Reshaping a nanobody against triosephosphate isomerase

Our target was triosephosphate isomerase from a Micrarchaeota archaeon: MIVLNLKNYEETYRRIDLLVDSAREAMQTTGVRVVVVPPCTHLSRARYANKEVFAQHVSPVEPGSHTGEVLPEAVKDLRIKGSMINHSEKRCPELVKDAVKRLKKLNLESLVCAESPEECKKFARYRPSFIAIEPPELIGSGKSISSKKPKVISESLDAVHSVSTEIPLLVGAGVSTPKDVEKGLALGASGVLLASAFVKANEPLKFLQKLAKPFEKFM

Our starting binder was this nanobody: QVQLQESGGGLVQPGGSLRLSCAASGRILSLNSMGWFRQAPGKGREFVASINWTGSSTDYTDSVKGRFTISRDNAKNTMYLQMNNLKPEDTATYYCARTVLSDPDTNEGDYNHWGQGTQVTVSS

Predicted structure:
């Protein structure tokens, strides 16, 4: 599984159609699940072109007087498949349990971001659909967790599996090459979470097709 | 390489039961939604049942509802179709397939890997 956090780069909103179409085509041509995670302003536009879309965040509030919040029921009404929760740029560890529970009640998937193996274990108790390990010191560095901190991947996997063997671990932070993906998969990860390497790629489709190649060894 | 292998087909009398299995290679395949399709002689391939990657959502064609049950065991990377109260019109080659889509779909064009098929024959 490849998860594409589009964040809010200038390229994100300027290239949105290219990015979303490239993700759809890469998924079709490689047989690897590719999920696009656009900003809330582009959820509807992304979903029009691609069936595999997550929100960047949801607030576990009920429908009502919640100006500015991203409502899980509204995400479902757009036919969005799930959401990221607790990304390092929007941490909400106190809300993770309730957000996961609400997404599950709505038959939506949850991708919970964790900064350490200890957080992976804590959040695994909430039974999210996925956990992503992203050490904060590597986020945006261009240095892969797979090359710089491979022990964090194995410790995070052990931490999650001590609670449940059914929760897939994704690896994030600095993933940009097929080798980064291959190393993560070899350590037992089920996929990757990336951002700028895709959003800023000259040829986003070719970038994804290359990034998907290592999955053939594990498919 | 993605490989899907069906088993459990055979000859059965009307009212009988069969359990089909679809073994998938590789751990990453356990993250895919899967389905069963069937093709009778001289007919197109039709949707039978689907299951999402967690097993939490299933769908069935109307003619098999209440008789067929789709399930999966992600630890074994295997999908199942329990077929009860079999009828002559259930006679077909049964194919397992996988999709990259999170939601099961009835359109065969959305499935990107296929098994070889297993024969089910319901006759006296």
């Amino acid at each position: 599984m490849i998860v594409l956090n589009l964040k809010n780069y200038e390229e994100t909103y300027r290239r949105i159609d290219l990015l979303v179409d490239s993700a759809r085509e890469a998924m079709q041509t490689t047989g690897v699940r590719v999920v696009v995670v656009p900003p809330c302003t582009h959820l509807s536009r992304a979903r029009y072109a691609n069936k595999e879309v997550f929100a960047q965040h949801v607030s576990p509030v009920e429908p009502g007087s919640h100006t500015g919040e991203v409502l899980p029921e509204a995400v479902k009404d757009l036919r969005i498949k799930g959401s990221m929760i607790n990304h390092s740029e929007k941490r909400c560890p106190e809300l993770v349990k309730d957000a996961v529970k609400r997404l599950k009640k709505l038959n939506l998937e949850s991708l919970v971001c964790a900064e350490s193996p200890e957080e992976c274990k804590k959040f695994a108790r909430y039974r999210p659909s996925f956990i992503a390990i992203e050490p904060p010191e590597l986020i945006g560095s261009g240095k892969s967790i797979s090359s710089k901190k491979p022990k964090v991947i194995s410790e995070s996997l052990d931490a999650v599996h001590s609670v449940s063997t059914e929760i897939p671990l994704l690896v994030g932070a600095g993933v940009s090459t097929p080798k980064d993906v291959e190393k993560g998969l070899a350590l037992g990860a089920s996929g990757v979470l990336l951002a700028s390497a895709f959003v800023k790629a000259n040829e986003p489709l070719k970038f994804l097709q290359k990034l998907a190649k290592p999955f053939e060894k594990f498919m | 390489q993605v490989q899907l292998q069906e088993s459990g087909g055979g000859l059965v009398q009307p009212g009988g039961s069969l359990r089909l299995s679809c073994a998938a290679s590789g751990r990453i395949l356990s993250l895919n939604s899967m389905g069963w399709f069937r093709q009778a002689p001289g007919k197109g391939r039709e949707f039978v049942a689907s299951i999402n990657w967690t097993g939490s959502s299933t769908d069935y064609t109307d003619s098999v509802k209440g008789r067929f049950t789709i399930s999966r065991d992600n630890a074994k990377n295997t999908m199942y179709l329990q077929m009860n109260n079999l009828k002559p019109e259930d006679t077909a080659t049964y194919y397992c397939a996988r999709t990259v889509l999170s939601d099961p779909d009835t359109n065969e064009g959305d499935y990107n890997h296929w098994g070889q098929g297993t024969q089910v024959t319901v006759s006296s």

The structures and effects I'll describe came from a prediction model rather than measurement, and real binding may differ. Numbering runs sequentially along each chain, not by an antibody scheme.

Picture the site through the binder's three loops. CDR1 lay against the target's G188 to S190, F215 and F218. CDR2 reached the target's E109 and F130, while CDR3 stretched from its M27 and G31 to the charged K51, E52 and K81.

The first mutant was I28L+N32F, in CDR1. I28 rested against the target's S190, F215 and F218, while N32 had no steady partner. Our model suggested that the pair enhanced recognition, and it became the parent sequence. L28 kept those neighbours and added a backbone hydrogen bond with F218, and F32 met the target's M219, though binder R98 lost its bond to target G31. Either swap could have improved the fit to this greasy patch.

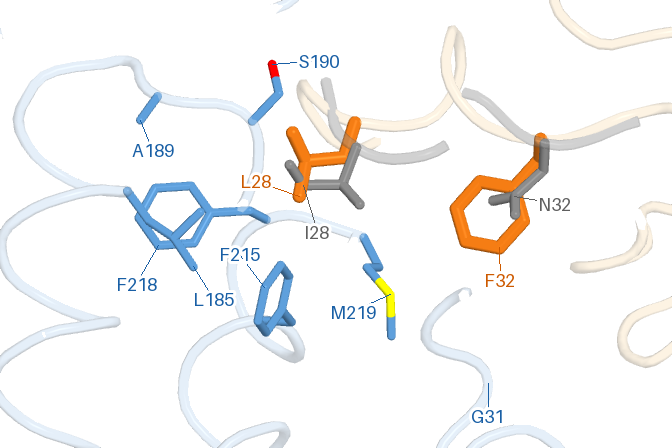
I28L+N32F near target S190, F215, F218 and M219, with old side chains gray, new ones orange and target residues blue. These views use one predicted model apiece and draw its polar contacts as dashes; the description keeps to bonds found in a majority of the models.

Next came L29F+D105E. L29, in CDR1, had no lasting target contact, and D105, in CDR3, only grazed the target's K51. This was likely a better binder, by prediction, and both swaps joined the parent sequence. The contacts were unchanged and don't explain the gain.

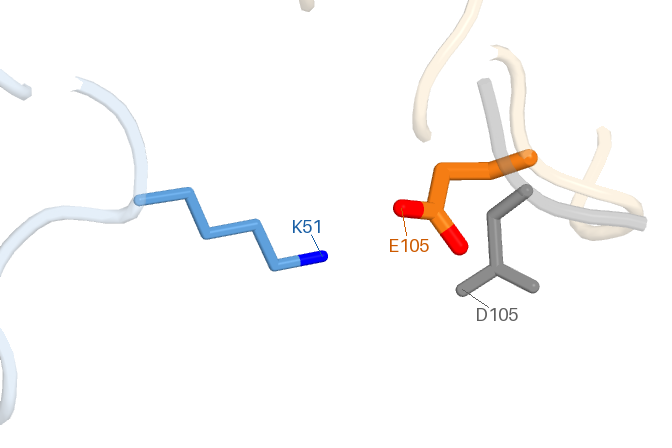
D105E beside target K51.

In L31I+S102Y, the CDR1 leucine had touched the target's P168 and S190, and the CDR3 serine had hydrogen-bonded to its E52 through both backbone and side chain. On this prediction, binding would be far weaker. The model could not place the binder reliably. Perhaps tyrosine was too bulky for the serine's spot, though isoleucine may share the blame.

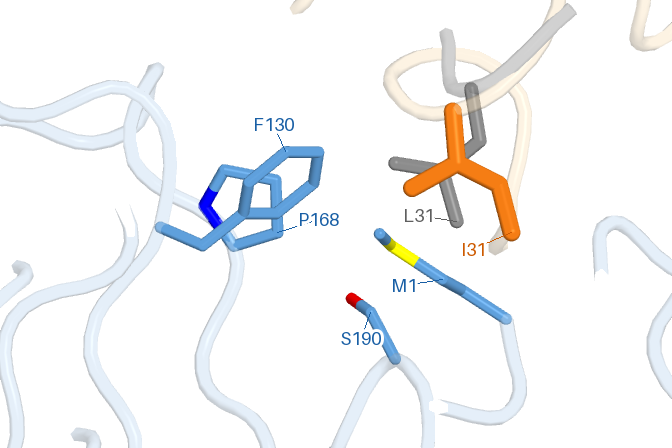
L31I near target F130, P168 and S190.

Now consider L28Y+W53T. L28 sat against the target's S190, F215 and F218. W53, in CDR2, hydrogen-bonded to the target's E109 and lay across S129, F130 and P168. With these swaps in place, predicted binding was far weaker than for the parent sequence. No dependable arrangement emerged, so crowding at 28 and lost surface at 53 remained guesses.

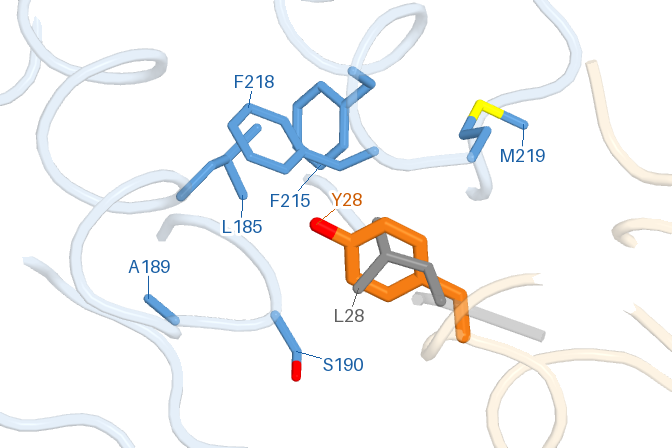
L28Y near target S190, F215 and F218.

W53M+L101Y replaced that same tryptophan and a CDR3 leucine that leaned on the target's K51 and E52. Our model suggested that recognition was essentially unaffected, and the parent sequence stayed. M53 touched only target F130, while Y101 added target M27 and binder R98 settled against M219. Either the tryptophan was dispensable, or the gains offset its loss.

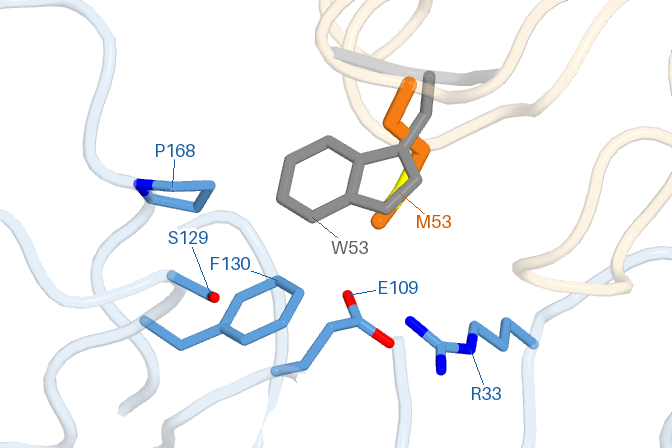
W53M near target E109, S129, F130 and P168.

Then came R27F+D110E. R27, in CDR1, hydrogen-bonded to the target's backbone at L185, G188 and A189, and through its own backbone to F218. D110, in CDR3, formed a salt bridge with target K51. The prediction made this likely a far poorer binder. E110 kept the bridge, but F27 touched only target M219, and binder L28 lost S190 and F218. That pointed to the arginine, whose side chain can donate hydrogen bonds to backbone oxygens as phenylalanine's cannot.

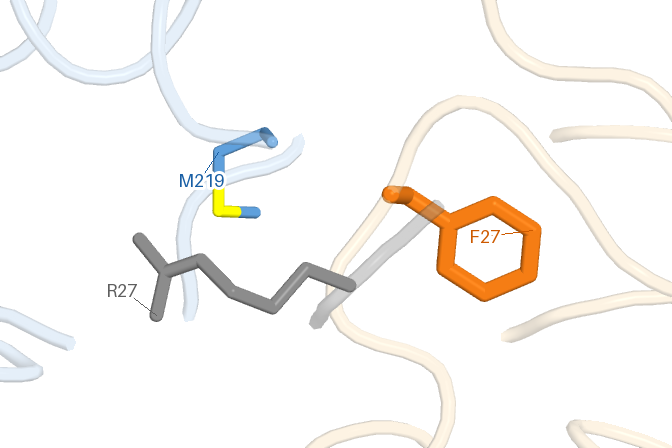
R27F beside target M219, with the old binder laid onto the new pose.

G26D+D103Y changed a CDR1 glycine that skimmed the target's F218 and M219, and a CDR3 aspartate paired with its K81. On this prediction, binding would be weaker. D26 touched M219, binder V2 gained a backbone bond there, and Y103 lay against K81 and bonded to the backbone of target N107. These additions may not have repaid the lost salt bridge or glycine's flexibility.

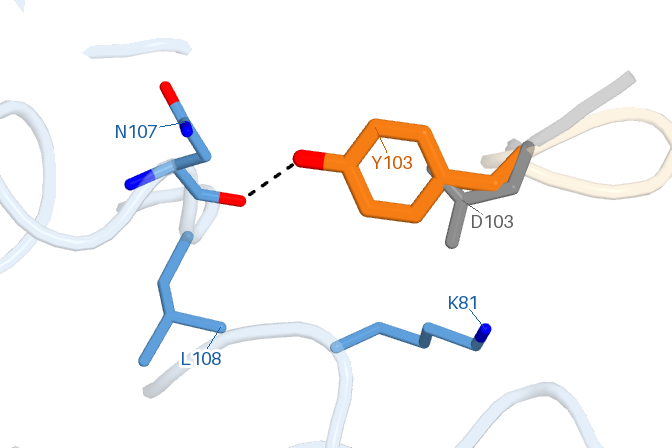
D103Y near target K81 and N107.

L28F+D110F replaced the leucine beside target F215 and F218 and the aspartate paired with target K51. With both in place, modelled binding was far weaker. F28 reached target M219 but lost the backbone bond to F218, and binder R27 let go of G188. F110 touched K51 without balancing its charge. A displaced CDR1 and the missing bridge were both plausible causes.

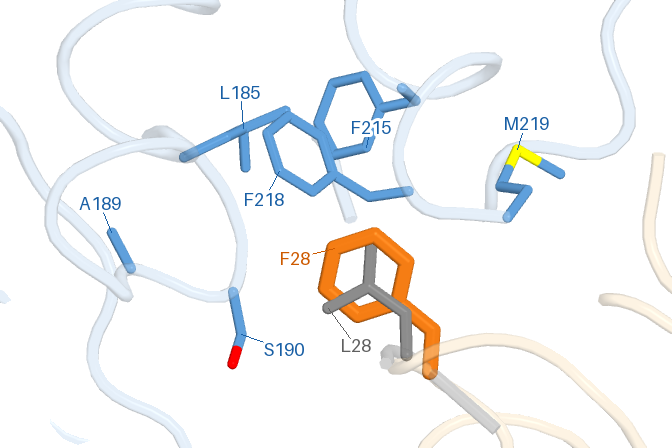
L28F among target S190, F215, F218 and M219.

L28V+S102Y revisited that leucine and the serine holding target E52. Our model suggested that this greatly hindered recognition, and it found no convincing placement. Both mutants carrying Y102 had now behaved this way, which cast suspicion on the tyrosine without isolating it.

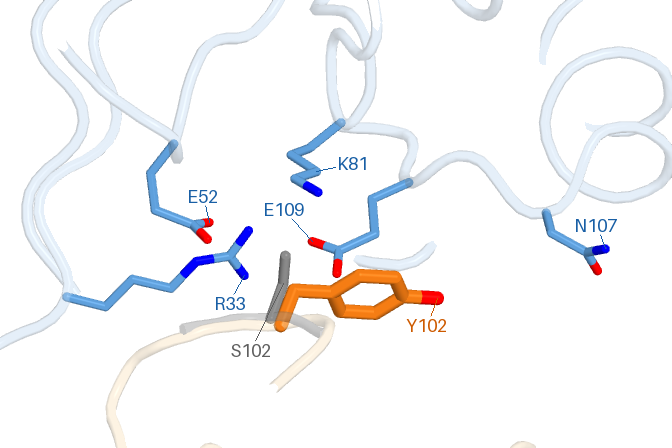
S102Y near target E52, K81 and E109, with the mutant laid onto the earlier design's pose.

L28Y+R98M changed the leucine again, along with a CDR3 arginine bonded to the backbone of target M219. It was likely a poorer binder than the parent sequence, the model said. Y28 bonded to the backbone of target A189 but lost F215 and the F218 backbone bond, while M98 had no steady partner. Like phenylalanine, tyrosine seemed too large to sit as leucine did, though losing the arginine may also have mattered.

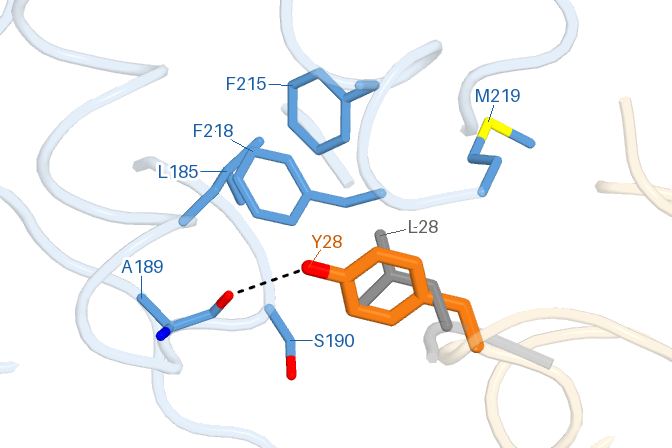
L28Y near target A189, S190, F218 and M219.

In S57R+V100P, the CDR2 serine had no regular contact, and the CDR3 valine nestled against the target's M27, G31, V32 and R33. On this prediction, binding would be stronger, and the mutant became the parent sequence. R57 found no steady partner, and P100 kept the valine's neighbours. Nearby, binder R98 rested on target M219, L101 reached M27, and N112 bonded to the backbone of Q28. Proline may have stiffened CDR3 in a useful shape, but it was never tested alone.

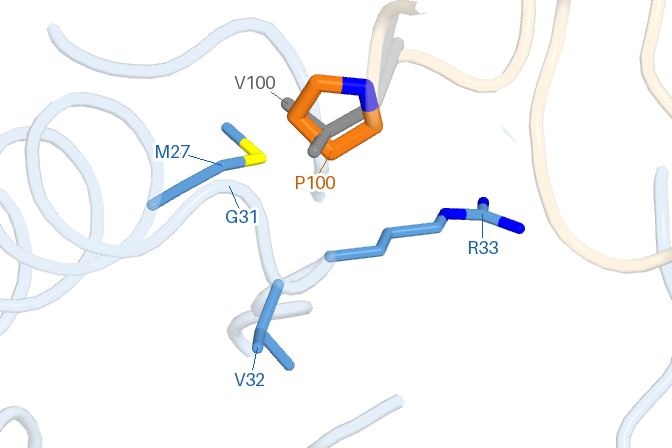
V100P against target M27, G31, V32 and R33.

R27W+S102N replaced the arginine holding the target's backbone around G188 and the serine holding its E52. With these in place, expected binding was far weaker. W27 touched target G188 and F218 without hydrogen bonds, and binder L28 lost F215 and its bond to F218. N102 switched to target E109, which lost its bond to binder W53. Two polar anchors had apparently gone together.

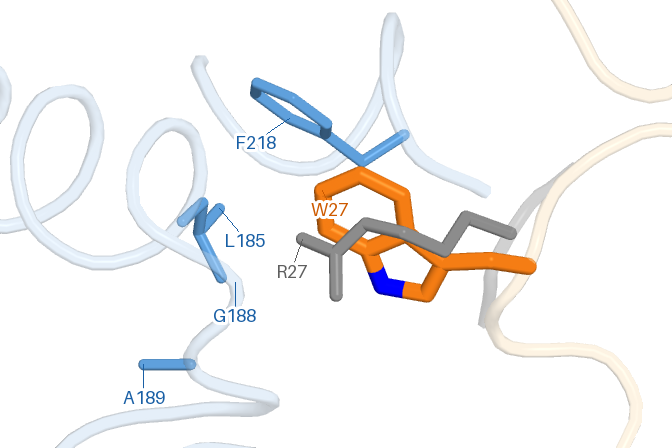
R27W near target L185, G188, A189 and F218.

R27W+D110W combined the same arginine swap with replacement of the aspartate bridging to target K51. Our model suggested that it hindered recognition. W27 again made no hydrogen bonds, L28 lost target F215, and W110 lay on the target's M27 and Q28. Added aromatic surface probably could not replace the polar links.

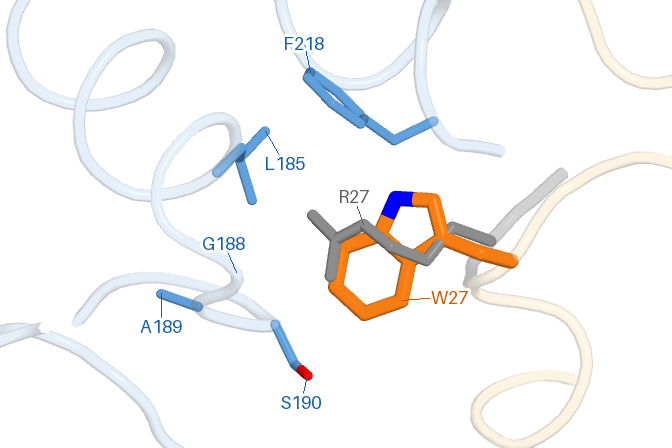
R27W near target G188, S190 and F218.

E105R+N112E lay within CDR3, where E105 brushed target K51 and N112 bonded to target Q28 and touched G31. It was predicted to be about on par with the parent sequence, which stayed. R105 put a positive charge near K51, and E112 kept only G31, suggesting that these positions were forgiving.

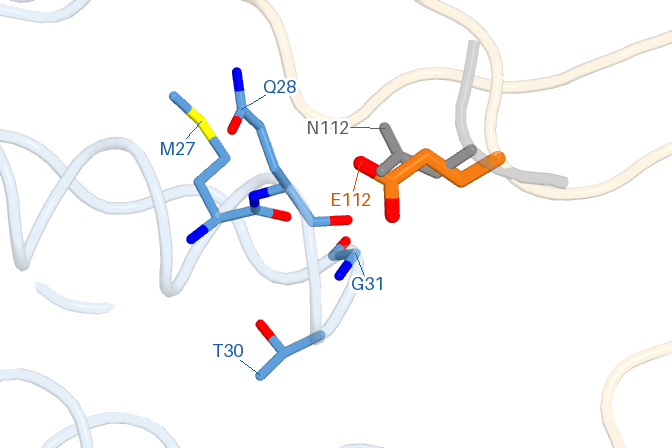
N112E near target Q28 and G31.

The best design carried I28L+L29F+N32F+S57R+V100P+D105E and was predicted to bind far better than the start: QVQLQESGGGLVQPGGSLRLSCAASGRLFSLFSMGWFRQAPGKGREFVASINWTGSRTDYTDSVKGRFTISRDNAKNTMYLQMNNLKPEDTATYYCARTPLSDPETNEGDYNHWGQGTQVTVSS

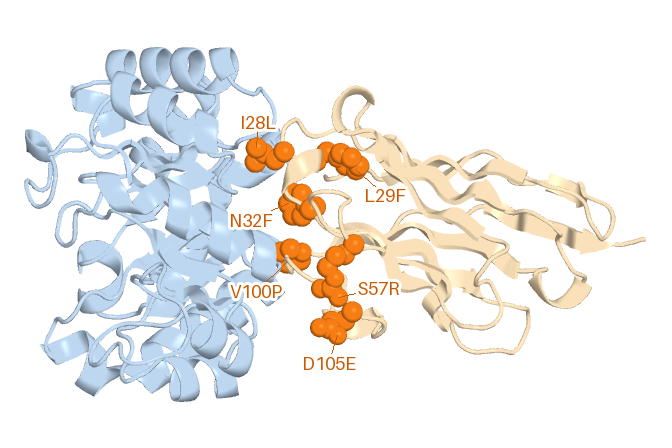
The final complex, with the target pale blue, the binder pale orange and side chains that differ from the start as orange spheres.

So what did this target want? In CDR1, the predictions favored arginine at 27 to hydrogen-bond the target's backbone, leucine at 28 against its F215 and F218, and phenylalanine at 32 beside its M219. In CDR3, they favored proline at 100, a small hydrogen-bonding serine at 102 for target E52, and acidic residues at 103 and 110 for target K81 and K51. Binder positions 53, 101, 105 and 112 allowed some variation.

The predictions disfavored aromatic rings at 27, 28 and 102, and trading salt bridges for bulk. Because every swap came with a partner, each of these preferences remains an inference.